User: What surface of the target does this binder cover? The target is an HPF/RaiA family ribosome-associated protein from a Planctomycetota bacterium, and the binder is an 89-residue minibinder.

Target: MHIQFNTDSSIEGRDTLFASFRPDIEKTLERFSEHLTRLEIHVSDVNGDKKADDDVHCTLEARREGKKPNVVTNQAANPRQAVLGAVDKLKRSLESDLGRERDKARR

Starting binder: NSNRTLEEDIELFIEAIPLLDPQDIETIEIYINLTPHYADKFIEALRNGDEKRAKYFFRLFFRSPLNFREALREIAQYNLKEAEEAALQ

Structure prediction before any mutation:
């Protein structure tokens, strides 16, 4: 599974930030890793000085060969919460799609 | 593969519009919002004279419409194939 990580807040800190939660991403999506050809992560901190509670946005785009993209978003107070929450949404989206596809194939 | 030209992708998606479900609409909205987000960051970097950030956000800004076009093609292909299969029952 190829993972691309993009962030607004610090280009130089991008690799360090990604390494901090990459194991959790891989663990959560482990059973889907054979289906996913690409995972693209977009983390934006809309404004580093904003005082809103949920000011970090994460978008995940997951691709499987010959299927529609699975795309989810999540908002949270910090990058880790935003990313891991989005990964949980993606997991549920993939579970739903794979379940539907299995049922269709058995008919 | 068969829908490589811009005009072919446009007509394919137009044909699929009546078949879009609420999840497809949400997906489209998410993709559409990536472009203006990165456009804002690119312009901000240019105004600040931050060449490194400007180059970074330009790549993201310029690629996001291409990712969107690809997503639209995949959504259209899926929905049209599903409708065709249902009609053959």
């Amino acid at each position: 599974m190829h993972i691309q990580f993009n962030t607004d807040s610090s280009i130089e800190g991008r690799d360090t930030l990604f390494a901090s939660f990459r194991p959790d991403i891989e663990k959560t999506l482990e059973r889907f890793s054979e289906h996913l050809t690409r995972l693209e992560i977009h983390v934006s901190d809309v404004n580093g000085d904003k005082k809103a509670d949920d000011d970090v946005h994460c978008t995940l785009e997951a691709r499987r060969e010959g299927k529609k993209p699975n795309v989810v978003t999540n908002q949270a107070a910090n990058p880790r919460q935003a990313v891991l929450g989005a990964v949980d949404k993606l997991k549920r989206s993939l579970e739903s799609d794979l379940g539907r596809e299995r049922d269709k194939a058995r008919r | 593969n068969s829908n490589r030209t811009l005009e072919e992708d446009i007509e394919l998606f137009i044909e699929a519009i009546p078949l879009l479900d609420p999840q497809d609409i949400e997906t489209i909205e998410i993709y559409i919002n990536l472009t203006p987000h990165y456009a804002d960051k690119f312009i901000e970097a240019l105004r600040n004279g931050d060449e490194k950030r400007a180059k970074y956000f330009f790549r993201l800004f310029f690629r996001s419409p291409l990712n969107f076009r690809e997503a639209l093609r995949e959504i259209a292909q899926y929905n049209l194939k599903e409708a065709e299969e249902a009609a053959l029952q």

Model: The binder lays its second and third helices across a face of strands and neighbouring loops. There the target presents V71 and T73 for packing, a polar stretch including D8, H42 and E61, and the positively charged R63 and K68, with K104 on a nearby helix. All structures and outcomes here are computed predictions, untested by experiment. Each step is compared with the incumbent, the best design so far.

User: Binder R53, in helix 3, hydrogen-bonds to the backbone of target D8 and rests against target I11. Is R53D favourable?

Model: It is predicted to be neutral. The aspartate only grazes target S10, while binder Y56 trades packing on target I11 for a hydrogen bond to target R14. The arginine's contacts appear dispensable, and the starting design remains the incumbent.

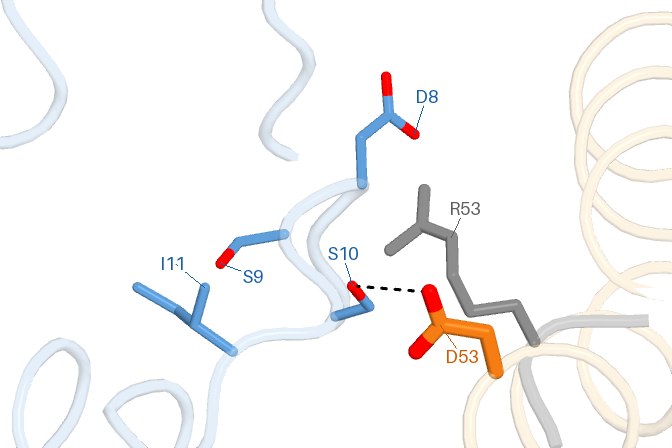
R53D is shown near target D8, S9, S10 and I11, with the old side chain gray, the new one orange and target residues blue. Only one of the repeated predictions is pictured each time, with dashes for its possible hydrogen bonds; a bond that most other predictions lack is treated as absent in the text.

User: Binder E82, in helix 3, forms a salt bridge with target K104. Does E82Q retain, exceed or fall short of the incumbent's binding?

Model: It retains it, by prediction, and is not kept. Glutamine hydrogen-bonds to the same lysine, suggesting the charge is unnecessary. Binder H37 also stops packing against target D8.

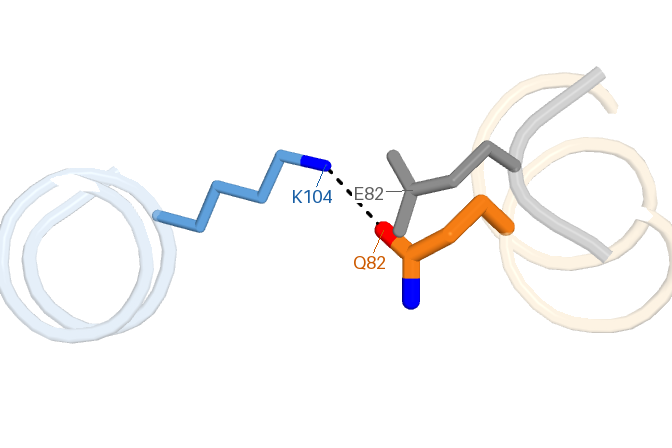
E82Q is shown with target K104.

User: Binder Q23, in helix 2, just brushes target V71. How would binding shift with Q23D?

Model: Predicted binding would hardly shift, so the incumbent stands. Aspartate finds no lasting partner, but there was probably little to lose. Elsewhere, the backbone of binder N67 hydrogen-bonds to target R63, and binder H37 loses its packing on target D8.

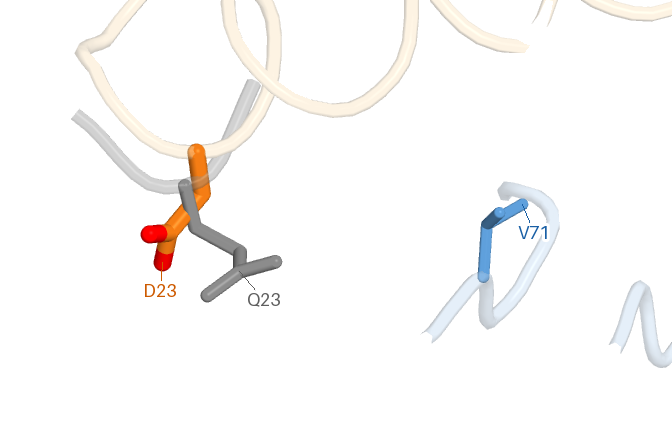
Q23D is shown with target V71.

User: Binder E74, in helix 3, makes a salt bridge with target R63. What consequence does E74D have?

Model: Predicted binding becomes stronger, and E74D is carried forward. The salt bridge persists, although binder H37 no longer packs against target S44. Aspartate is one carbon shorter, so it may hold the same charge in place with less flexibility to give up.

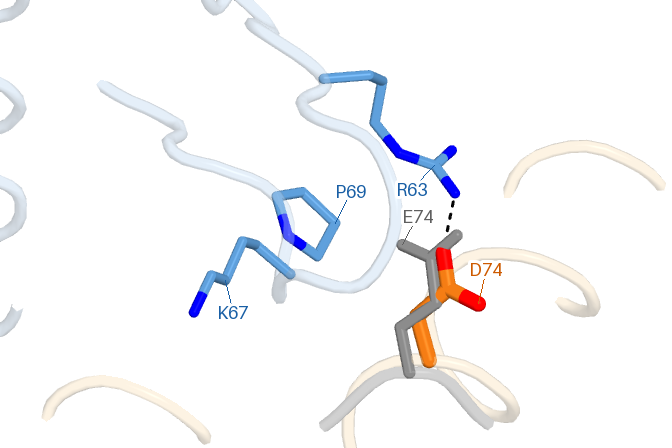
E74D is shown with target R63, K67 and P69.

User: Binder A39, in helix 2, has no lasting contact with the target. Is A39G favourable?

Model: The prediction is neutral, and alanine stays. Glycine makes no contact either, and binder Y31 loses its packing on target P69 at no evident cost.

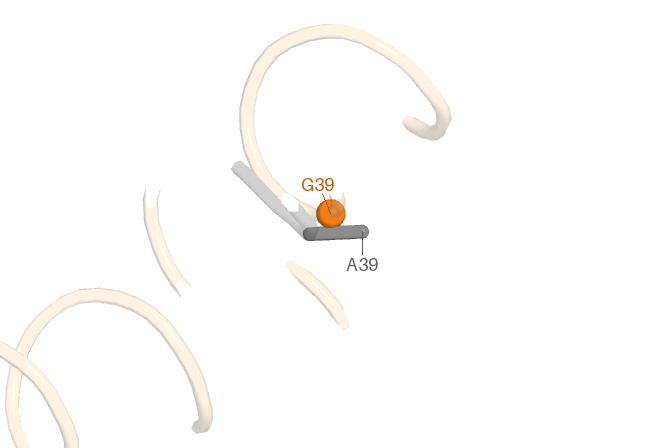
A39G is shown, with no target residue close enough to draw.

User: Binder E85, late in helix 3, grazes target K104. How does E85D compare with the incumbent?

Model: It is expected to retain the same binding and is set aside. The shorter acid loses touch with the target, so that glancing contact probably contributes little.

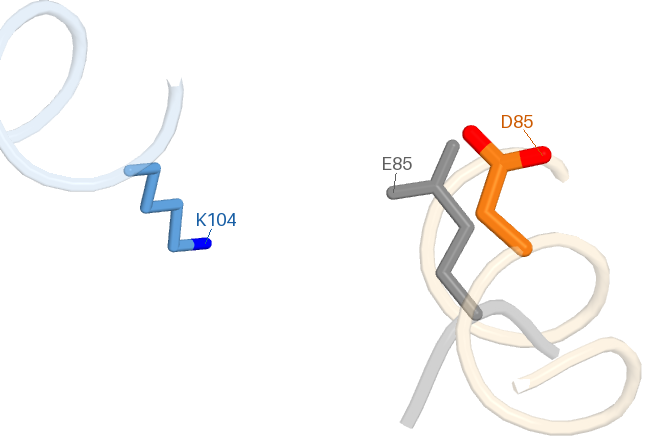
E85D is shown with target K104.

User: Binder A71, in helix 3, lightly touches target P69. How would A71T shift binding?

Model: Modelled binding would weaken sharply, so alanine stays. Threonine hydrogen-bonds to target R63 and presses against target P69, but binder Y31, L34 and K41 lose their packing on target P69, H42 and D8, respectively. The branched side chain probably crowds a tight spot and disturbs the seating of helix 2.

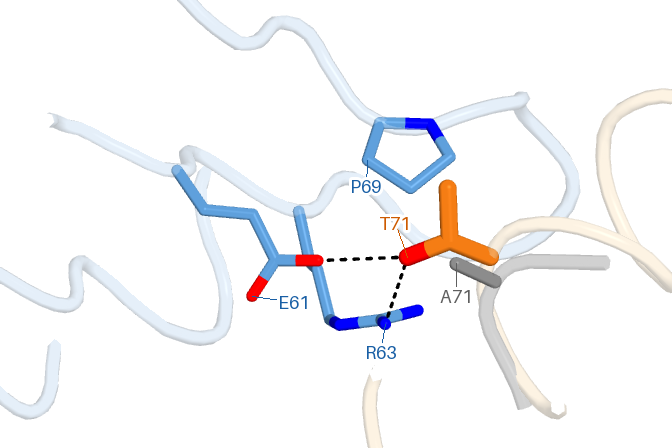
A71T is shown with target E61, R63 and P69.

User: In the incumbent, binder E70 of helix 3 only skims target R38 and R63. What follows from E70M?

Model: Predicted binding is essentially unchanged, and the replacement is dropped. Methionine still skims target R63. Despite the nearby arginines, a negative charge seems optional here.

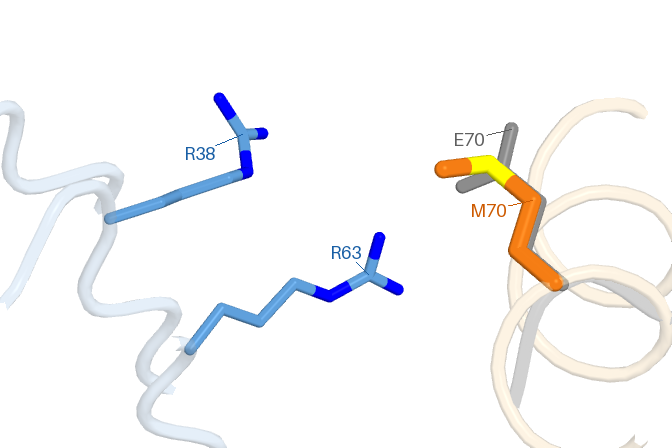
E70M is shown with target R38 and R63.

User: Binder P36, in helix 2, makes no sustained target contact. Is P36G favourable?

Model: Yes, it is predicted to be favourable, and the incumbent becomes E74D/P36G. Glycine has no target partner either, but neighbouring binder H37 regains its packing on target S44, while binder K52 loses a salt bridge to target E12. Removing the rigid proline may let this stretch settle better, though the contacts do not establish that.

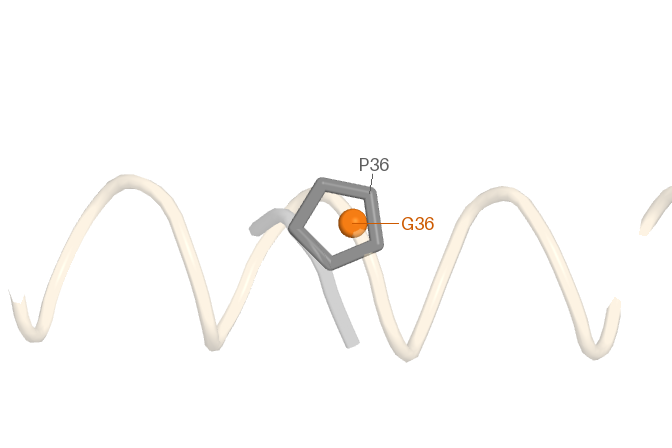
P36G is shown, with no target residue near enough to draw.

User: Binder N67, in helix 3, hydrogen-bonds to target E40. Does N67P match, exceed or fall short of the incumbent?

Model: It falls short in the prediction and is discarded. Proline has no steady hold on the target, though binder I75 now packs against target K68. Proline cannot donate a hydrogen bond and may strain the helix, and either could explain the loss.

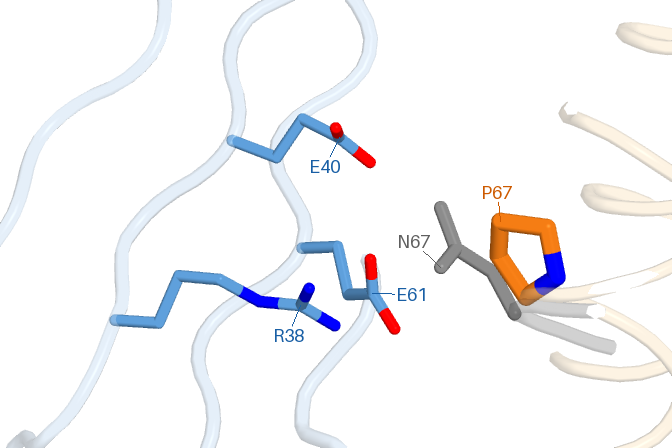
N67P is shown with target R38, E40 and E61.

User: Binder N33, in helix 2, has no regular target partner. How would N33S shift binding?

Model: Computed binding would stay about level, leaving the incumbent in place. Serine also stays clear of the target. Binder K52 recovers its salt bridge with target E12 as binder N67 loses its hydrogen bond to target E40, so these changes may offset each other.

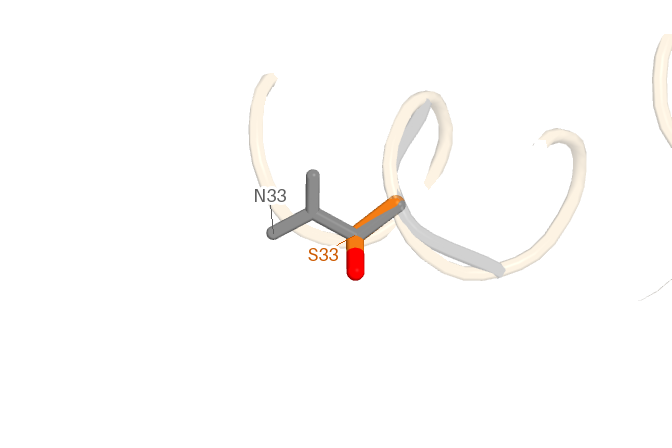
N33S is shown, with no target residue close enough to appear.

User: Binder P65, in helix 3, makes no persistent target contact. What consequence does P65I have?

Model: Binding is predicted to become stronger, making E74D/P36G/P65I the incumbent. Isoleucine does not engage the target, and the contacts offer no explanation. Replacing proline restores a backbone hydrogen-bond donor, which might make the helix more regular.

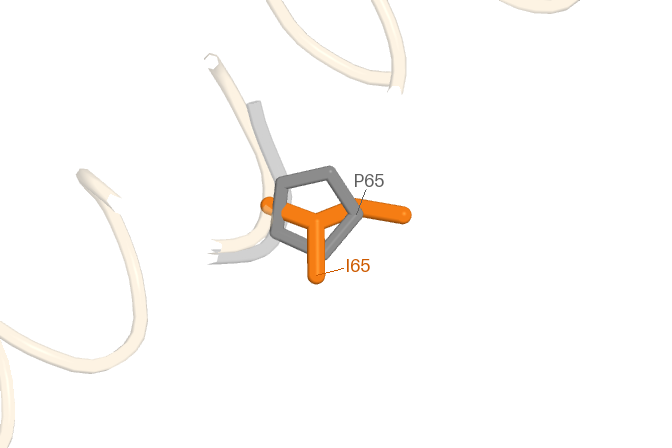
P65I is shown, with no target residue nearby to draw.

User: Binder L34, in helix 2, lies against target H42. Is L34H favourable?

Model: No, it is predicted to be unfavourable, and leucine stays. Histidine keeps the packing and adds a hydrogen bond to target H42, while binder N67 gains one to target E61. Those bonds may not repay the cost of taking a polar ring out of water, where leucine offers a nonpolar surface.

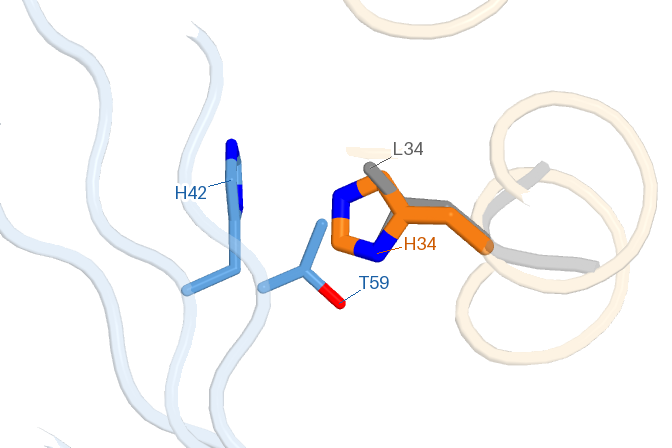
L34H is shown with target H42 and T59.

User: Binder N67 now hydrogen-bonds to target R38 and E40. How does N67D measure up to the incumbent?

Model: Its predicted binding falls short, so it is not adopted. Aspartate forms a salt bridge with target R38 and a backbone hydrogen bond to target R63, but sits close to the acidic target E40 and E61. Among other shifts, binder Y31 leaves target P69 and binder N79 loses its hydrogen bond to target K68. Repulsion probably outweighs the salt bridge, and like proline, aspartate has no side-chain donor for target E40.

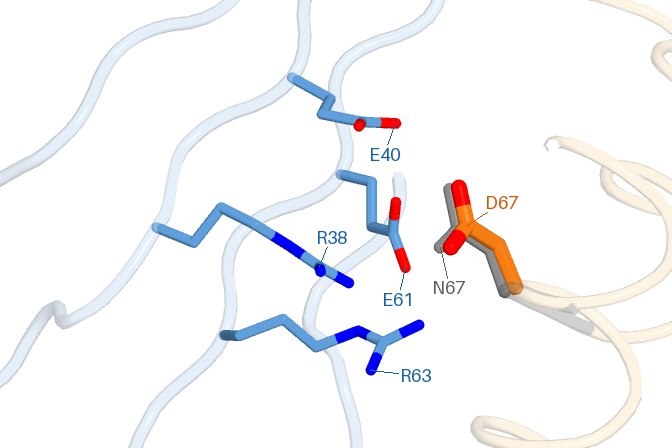
N67D is shown with target R38, E40, E61 and R63.

User: Binder I75, in helix 3, makes light contact with target K68 and P69. How would I75R shift binding?

Model: Predicted binding would weaken greatly, and isoleucine stays. Arginine lies against target K68, bringing positive charges together. Binder D21 and N79 lose their bonds to that lysine, and binder Y31 comes off target P69. A new backbone hydrogen bond from binder N67 to target R63 does not compensate. The arginine likely repels the lysine and unsettles its partners.

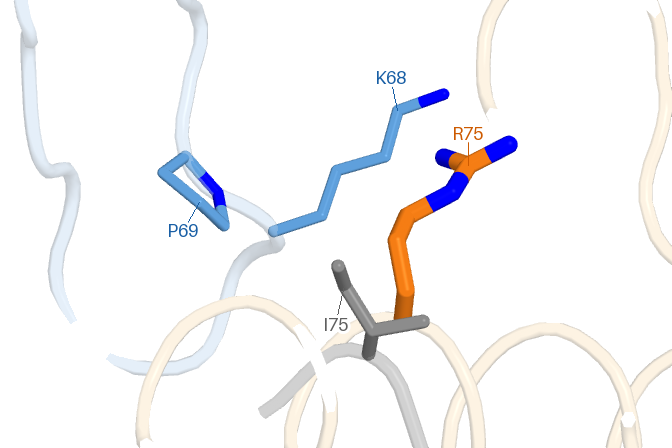
I75R is shown with target K68 and P69.

User: Binder Y78, in helix 3, rests on target K68. What does Y78F do to binding?

Model: Modelled binding barely changes, so tyrosine stays. Phenylalanine packs against the same lysine, suggesting the hydroxyl is expendable. Binder D21 loses its salt bridge to target K68, while binder N67 gains a hydrogen bond to target E61.

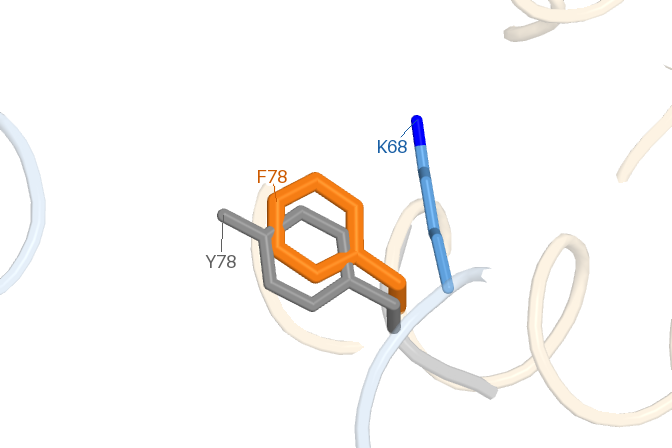
Y78F is shown with target K68.

User: Binder N79, in helix 3, hydrogen-bonds to target K68. Is N79E favourable?

Model: It is predicted to be neutral and is not kept. Glutamate forms a salt bridge with the lysine, and binder I75 packs against it too. With binder D21 and D24 already nearby, another acid may add little.

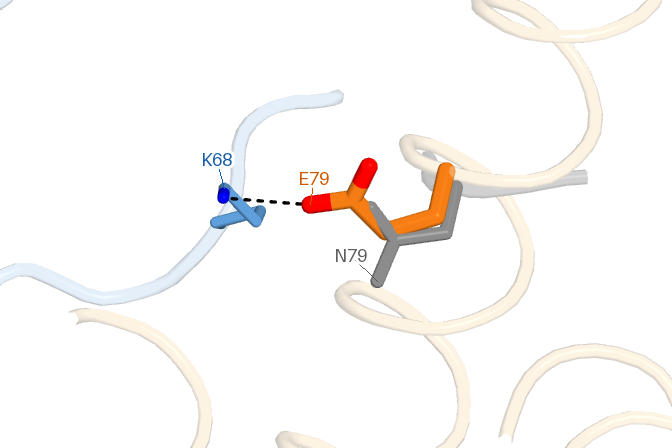
N79E is shown with target K68.

User: Binder E82 still has its salt bridge to target K104. Does E82S retain, exceed or fall short of the incumbent's binding?

Model: It is expected to retain it, and the incumbent stands. Serine loses the contact altogether. Together with E82Q, this suggests that the pairing contributes little.

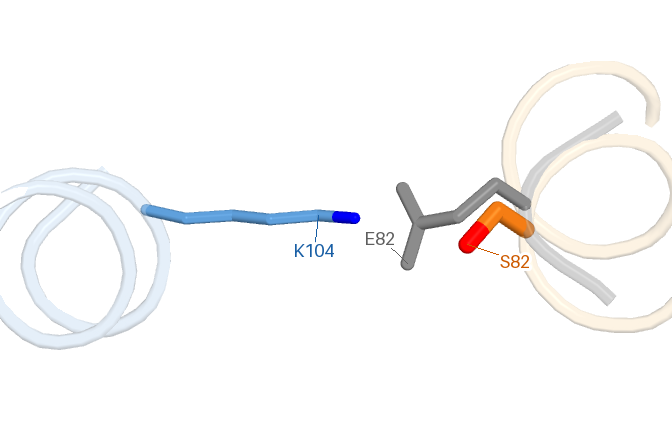
E82S is shown with target K104.

User: Binder N67 hydrogen-bonds to target R38 and E40. How would binding shift with N67W?

Model: Predicted binding would weaken severely, so asparagine stays. Tryptophan packs against target E40 and H42 without those hydrogen bonds. Binder Y31 loses target P69, although binder K52 regains its salt bridge to target E12. The ring is probably too bulky for this polar site. Proline, aspartate and tryptophan all fare worse, consistent with a preference for a compact, neutral amide.

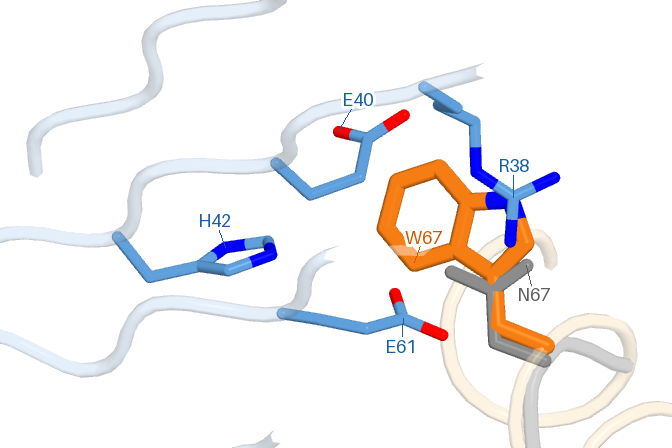
N67W is shown with target R38, E40, H42 and E61.

User: Which design comes out best overall?

Model: E74D/P36G/P65I is predicted to bind far better than the start, and its interface is modelled with confidence. Only D74 among its replacements contacts the target directly.

Final binder: NSNRTLEEDIELFIEAIPLLDPQDIETIEIYINLTGHYADKFIEALRNGDEKRAKYFFRLFFRSILNFREALRDIAQYNLKEAEEAALQ

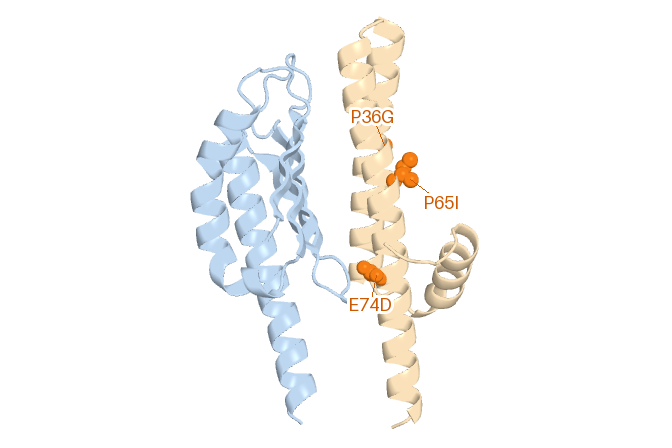
The whole final complex is shown with the target pale blue, the binder pale orange and the side chains that differ from the start as orange spheres.

User: What does this target want from a binder?

Model: The predictions favor a close fit across the strands. Binder T27, I30 and Y31 cover target V71, Y31 also hydrogen-bonds to target E61, and binder Y38 bonds to target H42. Binder H37, Y56, F57 and L60 meet the target from N6 to D8. These positions go unvaried, so their roles rest on the modelled structure alone.

Among the binder positions varied, the predictions favor nonpolar leucine at 34 against target H42, a neutral amide at 67 between target R38 and E40, a small alanine at 71 beside target P69, and a short acid at 74 for target R63. Target K68 suits acidic or polar partners and an aromatic ring at binder 78. Away from the contacts, glycine at binder 36 and isoleucine at 65 are preferred to proline, while binder 53, 70, 82 and 85 tolerate the replacements tried.

The predictions disfavor added bulk at binder 67 or 71, proline or negative charge at 67, histidine at 34, and positive charge at 75. A new hydrogen bond or salt bridge does not ensure better predicted binding when the side chain suits its surroundings poorly.